# Mutating a minibinder against an Ectobacillus sugar phosphate isomerase/epimerase family protein

Target sequence: DLMNSEFAGDKSRPVESEAAFVKSMEELMPIFEREGIKLNLQSHPNDFIELNTEAIRMIRALDKDWIKLVYSVAHAFFYDDGIGDVAKHLEEAGDLLAHVLIADTLNHKAGFGLRYIVNPPNANVTIHQHLNPGEGEINFEALYRQLREMKFDGIVTNSVFAYPDRPEWSNELTLKSIREGLNLQSIKL

Starting binder, 66 residues: GIRVLNEVRVSADFRDRRVRIQRSSSPGRDFSELVEKADKLLRRVLSSLRRSGRDFGPFRFTAVVS

The predicted pose of the binder on its target:
């Protein structure tokens, strides 16, 4: 059993947010251990845990072999000013990498001059998109190459939800990308 | 070896303690079974947190199921 986690905290109050995270984890860790549930920490745009390096620091501080990193490609993309150096992100994670969430996105920072716009009320703009691979700006060739070079053997998940009216089509496209990029002969659900 | 999954977004926000379902994958036959697994997993943790009485900032958990 496994869960991914996101800790928004209150980014305007970083000292209080870190203390709340630590206190929360002190209570949660015995529960997860008793239930036999593993945990991955995830960075998320505009959260207190915003960068993969911040999540990695927390994982190392918690020092449990059942607490690892989930890398959301789409979440991390916002931080490199449109460069999106996915190979560097994966290398920084190293042995802590347990899970990769696959989705594409556009560089909203470059397009809007802002880095973390959640869809404003009544806006026709989608921010923090989860698009099919190839529809945004993420370099999936570099991503899959790095995963192969690392000999990654964890979980890769289709995290595309931009197409609720065509979920089978979107799923087939995304699985094809993953299968071809990772040289997998067959992928079964 | 590598496991490939579809994300079945069943999440709980600790502040409101509600389980939410958001589909991100095929509506195939096993979707309902995956949602049930995810809901059960999240509710195992949520029941323990209710007893704590703590008010955390938003801390979201998403079940990973196959």
């Amino acid at each position: 059993d496994l869960m991914n986690s996101e800790f928004a905290g209150d980014k305007s109050r970083p000292v209080e947010s870190e203390a709340a995270f630590v206190k929360s984890m002190e209570e949660l860790m015995p529960i997860f251990e008793r239930e036999g549930i593993k945990l991955n920490l995830q960075s998320h745009p505009n959260d207190f845990i915003e960068l993969n390096t911040e999540a990695i620091r927390m994982i190392r501080a918690l020092d449990k072999d059942w607490i690892k990193l989930v890398y959301s490609v789409a979440h991390a993309f916002f931080y490199d000013d449109g460069i999106g150096d996915v190979a560097k992100h994966l290398e920084e994670a190293g042995d802590l990498l347990a899970h990769v969430l696959i989705a594409d996105t556009l560089n909203h920072k470059a397009g809007f001059g802002l880095r973390y716009i959640v869809n404003p009320p009544n806006a026709n703009v989608t921010i923090h998109q989860h698009l099919n691979p190839g529809e945004g700006e993420i370099n999936f060739e570099a991503l899959y190459r790095q995963l192969r070079e690392m000999k990654f053997d964890g979980i890769v998940t289709n995290s595309v939800f931009a197409y609720p009216d065509r979920p089978e089509w979107s799923n087939e496209l995304t699985l094809k990308s993953i299968r071809e990029g990772l040289n997998l002969q067959s992928i079964k659900l | 070896g590598i496991r490939v999954l579809n994300e079945v977004r069943v999440s709980a926000d600790f502040r409101d303690r509600r389980v939410r379902i958001q589909r991100s994958s095929s509506p195939g036959r096993d979707f309902s079974e995956l949602v049930e697994k995810a809901d059960k997993l999240l509710r195992r943790v949520l029941s323990s947190l209710r007893r704590s009485g703590r008010d955390f900032g938003p801390f979201r958990f998403t079940a990973v199921v196959s």

In the starting model, binder strands paired with two target segments, Leu2–Ala8 and Gly154–Asn158. The binder's helix lay against target Leu28, Ile31 and Phe32, beside the charged Arg34 and Glu35. All structures were predictions, and every outcome came from scoring them rather than from measurement. All mutations were in the binder.

## 1. p.Asn6Ser, p.Arg54Ala and p.Ala63Pro

Asn6 hydrogen-bonded to target Asn158, Arg54 had no stable contact, and Ala63 grazed target Leu2 and Met3. The variant was superior to the start by the score, and all three mutations were kept.

Ser6 bonded to target Asn171 instead, Ala54 packed against target Glu27, and Pro63 remained peripheral. The smaller side chains may have fitted more easily, but no mutation was tested alone.

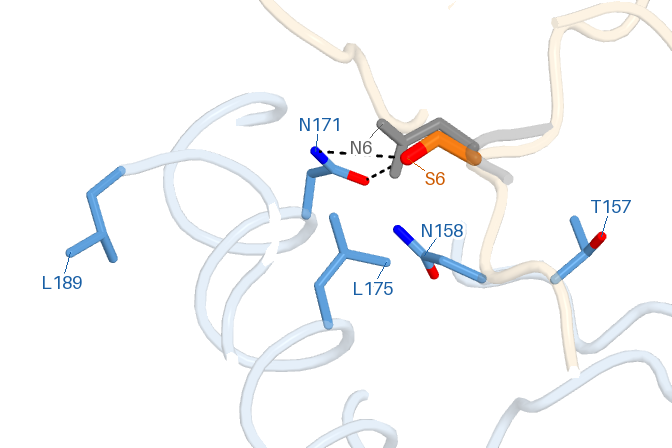
p.Asn6Ser near target Asn158 and Asn171, with the old side chain gray, the new one orange and target residues blue. These views use one predicted model apiece and draw its polar contacts as dashes; the text counts only contacts that most of the models share.

## 2. p.Ser52Asp and p.Phe56Pro

Helix residue Ser52 brushed target Ile31, while loop residue Phe56 lay on target Leu28 and made a backbone hydrogen bond to target Ser24. This pair proved superior and joined the running best.

Asp52 packed on target Ile31 and formed a salt bridge with target Arg34. Pro56 made only light contact, so the charge pairing was a plausible cause, although proline could also have stiffened the loop.

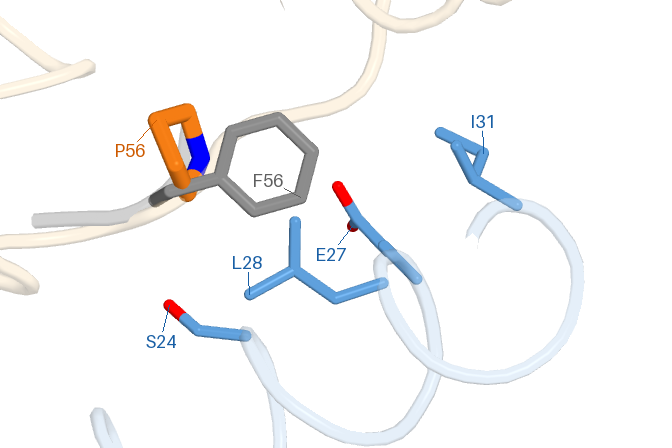
p.Phe56Pro near target Ser24, Glu27, Leu28 and Ile31.

## 3. p.Asp55Arg

Asp55 formed a salt bridge with target Lys23 and backbone hydrogen bonds to target Ser24 and Glu27. The score rated the variant superior, making it the running best.

Arg55 kept only the bond to Glu27, while binder Ala54 regained its packing there and binder Pro58 settled on target Ala8. Removing a negative charge near Glu27 may have outweighed the lost salt bridge.

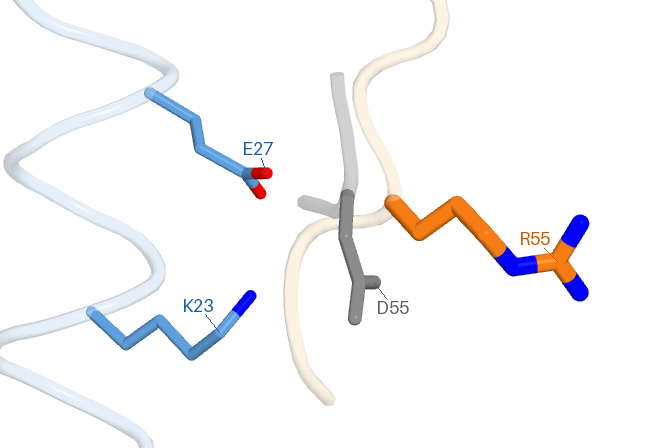
p.Asp55Arg near target Lys23 and Glu27.

## 4. p.Ser25Arg and p.Gly28Ala

In a binder loop, Ser25 hydrogen-bonded to target Asn158 and touched target Asn171; Gly28 had no regular partner. The score was essentially unchanged, and the running best stayed.

Arg25 found no lasting contact, and Ala28 only skimmed target Glu168. The contacts did not explain why losing the serine's bond cost so little.

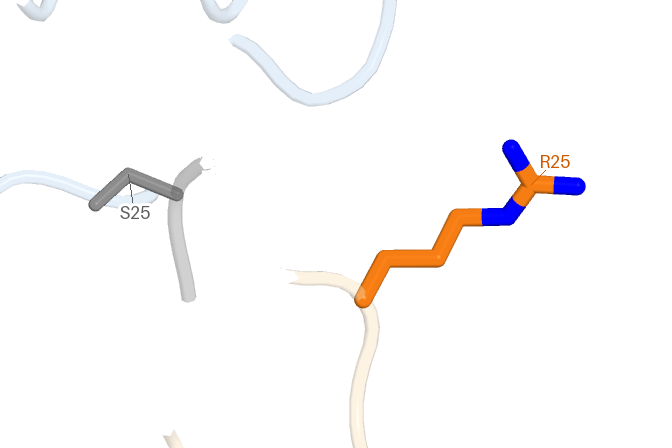
p.Ser25Arg, with the old binder superimposed on the new pose and no target residue near enough to draw.

## 5. p.Leu5Glu, p.Glu7Asp and p.Leu49Ile

Strand residue Leu5 packed on target Ile155 and Thr157, Glu7 hydrogen-bonded to target Asn158 and Ser159, and Leu49 touched target Ile31. The combination was inferior by the score and was dropped.

Glu5 preserved the strand pairing but lost Thr157, and the shorter Asp7 lost both hydrogen bonds. Ile49 added contact with target Leu28. The losses along the strand, with a charge placed against hydrophobic Ile155, probably dominated.

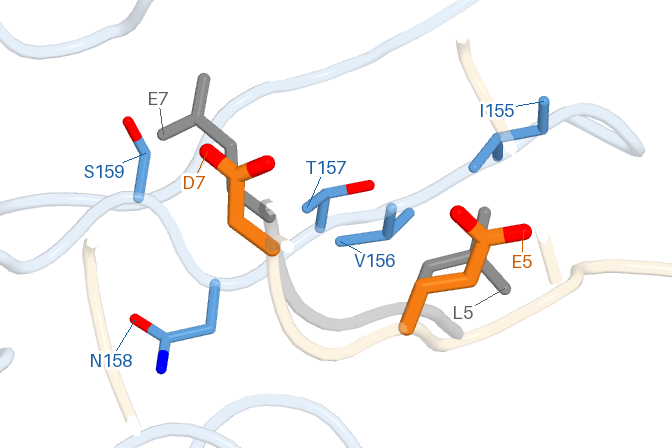
p.Leu5Glu and p.Glu7Asp along target Ile155–Ser159.

## 6. p.Ser25Arg and p.Gly57Ala

The mutation at Ser25, partner of target Asn158 and Asn171, was combined with one at Gly57, whose backbone bonded to target Ser24. An inferior score left the running best in place.

Arg25 moved to target Pro167, and Ala57 retained the backbone bond. Since variant 4 had tolerated Arg25, suspicion fell on Ala57: glycine permits loop conformations that alanine disfavors.

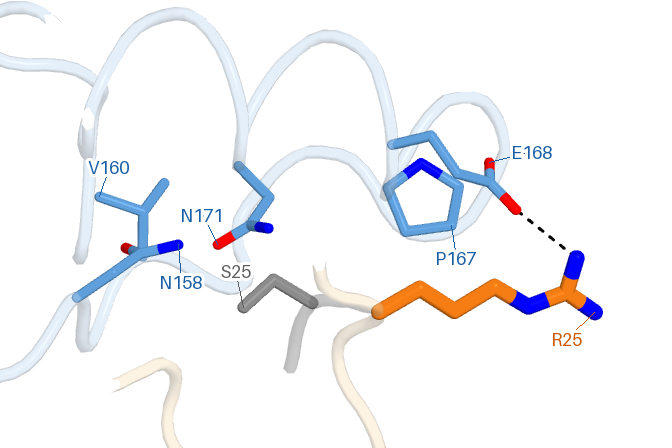
p.Ser25Arg near target Asn158, Pro167 and Asn171.

## 7. p.Ser25Arg, p.Ser26Ala and p.Gly57Ala

The same pair was joined by a mutation of Ser26, which touched target Pro167 and Glu168 and made a backbone bond to target Asn171. The result was inferior to the running best and was discarded.

Arg25 lay on target Phe161, while Ala26 lost steady contact. The loop's lost bonds may have mattered, though Ala57 was again a possible cause.

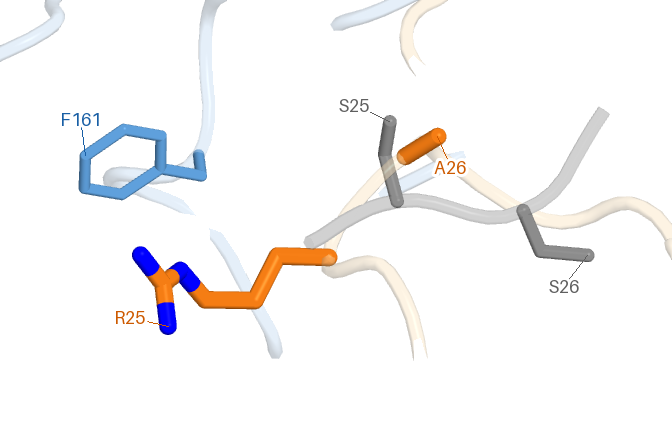
p.Ser25Arg and p.Ser26Ala near target Phe161, with the old binder superimposed on the new pose.

## 8. p.Leu49Tyr, p.Arg51Asn and p.Phe59Ile

Leu49 touched target Ile31, and Arg51 lay against target Arg34. Phe59 nestled among target Ser5, Phe7, Phe21, Ser24, Met25 and Leu28. By the score, this variant was inferior, and it was not kept.

Tyr49 broadened its contacts and Asn51 disengaged. Ile59 reached only Phe7, suggesting that it could not fill a largely hydrophobic pocket suited to an aromatic ring.

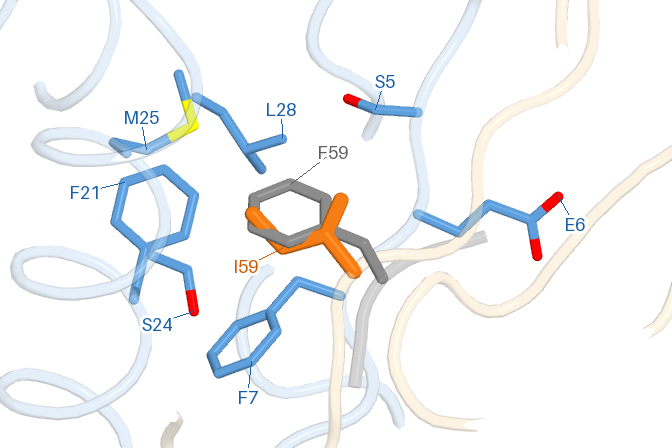
p.Phe59Ile near target Phe7, Phe21, Met25 and Leu28.

## 9. p.Arg51Val

Helix residue Arg51 packed against target Arg34 despite their shared positive charge. Its replacement scored as inferior and was set aside.

Val51 merely grazed target Glu27. As in variant 8, binder Ser48 lost its bond to target Glu35, and binder Asp52 its packing on target Ile31. The long arginine apparently helped seat the helix, which valine, a poor helix former, may also have weakened.

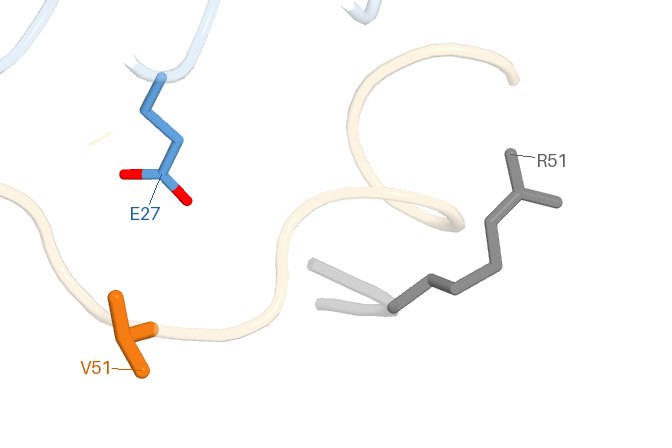
p.Arg51Val near target Glu27, with the old binder superimposed on the new pose.

## 10. p.Ser48Ala, p.Asp52Ser and p.Pro58Leu

Ser48 hydrogen-bonded to target Glu35, Asp52 paired with target Arg34, and Pro58 packed on target Phe7 and Ala8. The running best stood, as this variant was inferior.

Both polar links disappeared, although binder Arg51 gained a salt bridge to Glu35. Leu58 kept a backbone bond to Ala8 but shifted its packing from there to target Gly9. Any of these losses could have contributed.

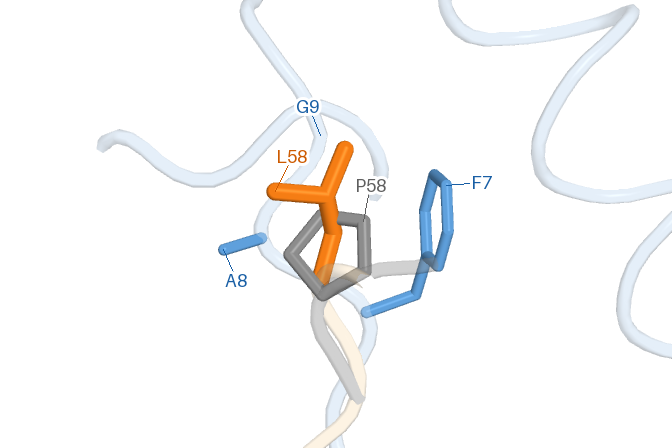
p.Pro58Leu near target Phe7, Ala8 and Gly9.

## 11. p.Pro27Val

Loop residue Pro27 only brushed target Asn171. The variant scored about level with the running best and was not adopted.

Val27 made similarly faint contact with target Pro167 and Asn171, consistent with a position at the interface's margin.

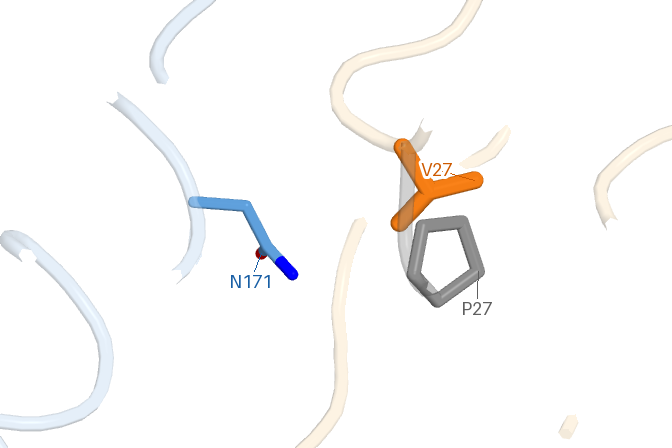
p.Pro27Val near target Asn171.

## 12. p.Arg9Ala, p.Pro63Thr and p.Val64Thr

Arg9 rested on target Phe161, and Pro63 grazed target Leu2 and Met3. Val64 packed on target Leu2 and His99 and paired with the Leu2 backbone. The score was far inferior, so none was retained.

Ala9 lost contact. Thr63 hydrogen-bonded to the Leu2 backbone, but Thr64 kept only His99. The strand pairing probably frayed at its end, though losing Arg9 may also have counted.

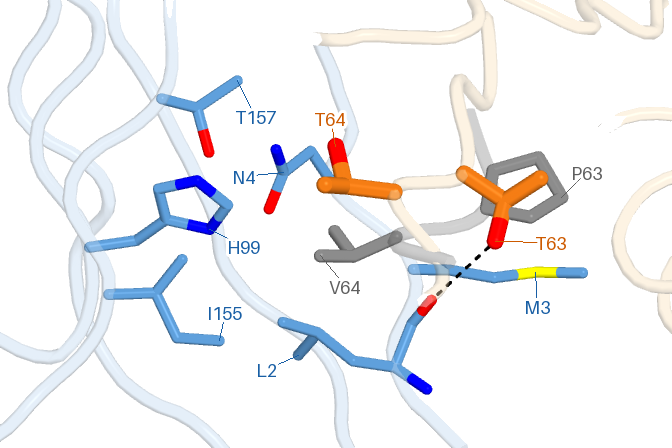
p.Pro63Thr and p.Val64Thr near target Leu2, Met3 and His99.

## 13. p.Ser26His, p.Ala54His and p.Pro58Val

Ser26 contacted target Pro167, Glu168 and Asn171; Ala54 touched target Glu27; and Pro58 lay on target Phe7 and Ala8. Together the mutations were markedly inferior and were dropped.

His26 disengaged, His54 still touched Glu27, and Val58 kept only its backbone bond. Two loops thus lost packing at once, a likely reason for the large decline.

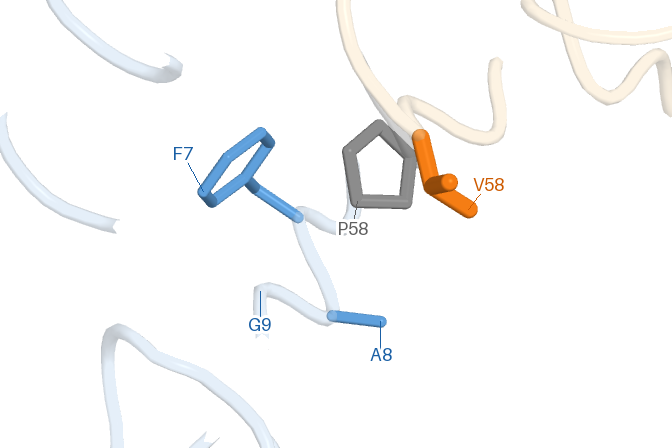
p.Pro58Val near target Phe7, Ala8 and Gly9.

## 14. p.Leu5Tyr and p.Arg55Ser

Leu5 packed on target Ile155 and Thr157, and Arg55 made a backbone bond to target Glu27. The score placed this variant as inferior, leaving the running best unchanged.

Tyr5 preserved the leucine's contacts, whereas Ser55 lost its bond. That loss was the more visible explanation, but a cost from tyrosine's bulk could not be excluded.

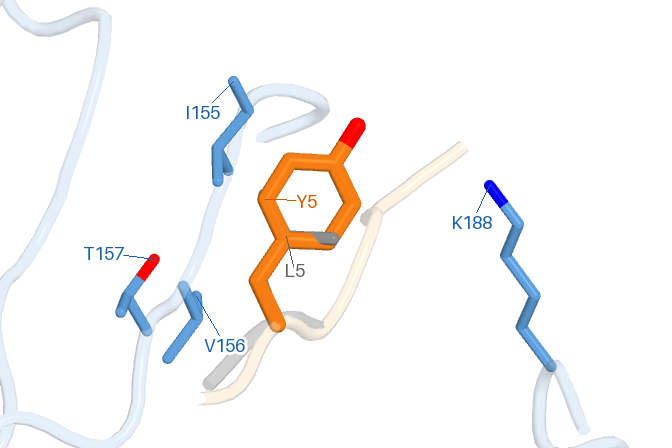
p.Leu5Tyr near target Ile155, Val156 and Thr157.

## 15. p.Pro58Tyr and p.Pro63Phe

Pro58 packed on target Phe7 and Ala8, while Pro63 skimmed target Leu2 and Met3. This variant was far inferior by the score and was rejected.

Tyr58 gave up packing on Ala8 and reached target Gly9 and Ala20, while Phe63 packed on Met3. Farther away, binder Ser25 lost its bond to target Asn158. The bulky rings may have shifted the binder, or the prolines may have been holding its shape.

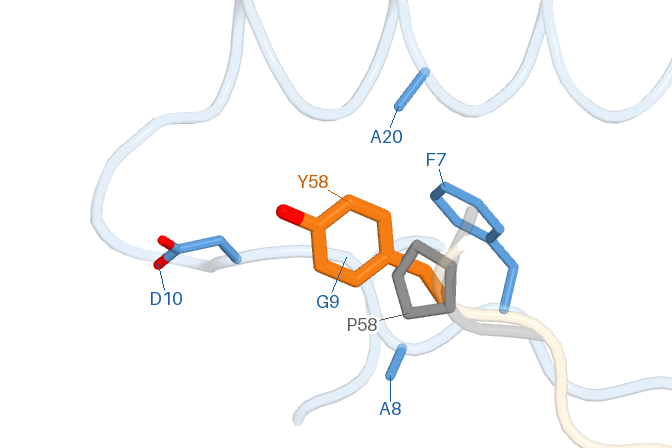
p.Pro58Tyr near target Phe7, Ala8, Gly9 and Ala20.

## The best design and the target's preferences

Variant 3 was best overall, carrying p.Asn6Ser, p.Ser52Asp, p.Arg54Ala, p.Asp55Arg, p.Phe56Pro and p.Ala63Pro. It was far superior to the start by the score, with a confidently predicted interface.

Final sequence: GIRVLSEVRVSADFRDRRVRIQRSSSPGRDFSELVEKADKLLRRVLSSLRRDGARPGPFRFTPVVS

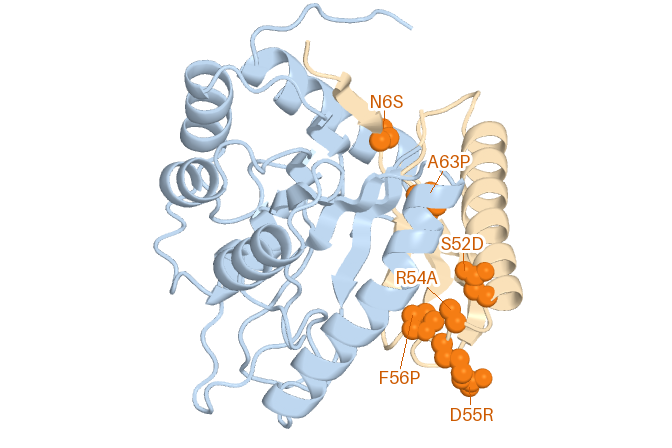
The final complex, with the target pale blue, the binder pale orange and side chains differing from the start as orange spheres.

The predictions favored backbone pairing with both target segments, through binder Arg3, Leu5 and Glu7 on one side and Pro58, Arg60, Thr62 and Val64 on the other. They favored aliphatic side chains at binder positions 5 and 64 and an aromatic ring at 59, in the pocket around target Phe7, Phe21 and Leu28. Binder Ile2, Leu41 and Phe61 added hydrophobic packing but were never varied.

Facing target Glu27, Arg34 and Glu35, the preferred binder residues were a small hydrogen-bond donor at 48, an acid at 52 and arginines at 51 and 55. The loops did best with Ser26, Gly57 and Pro58, whereas position 27 tolerated valine.

Changes to avoid included valine at 51, aspartate at 55, a charge at 5, a smaller side chain at 59 and replacement of Pro58. Only the first two were isolated; the rest were inferred from combined mutations.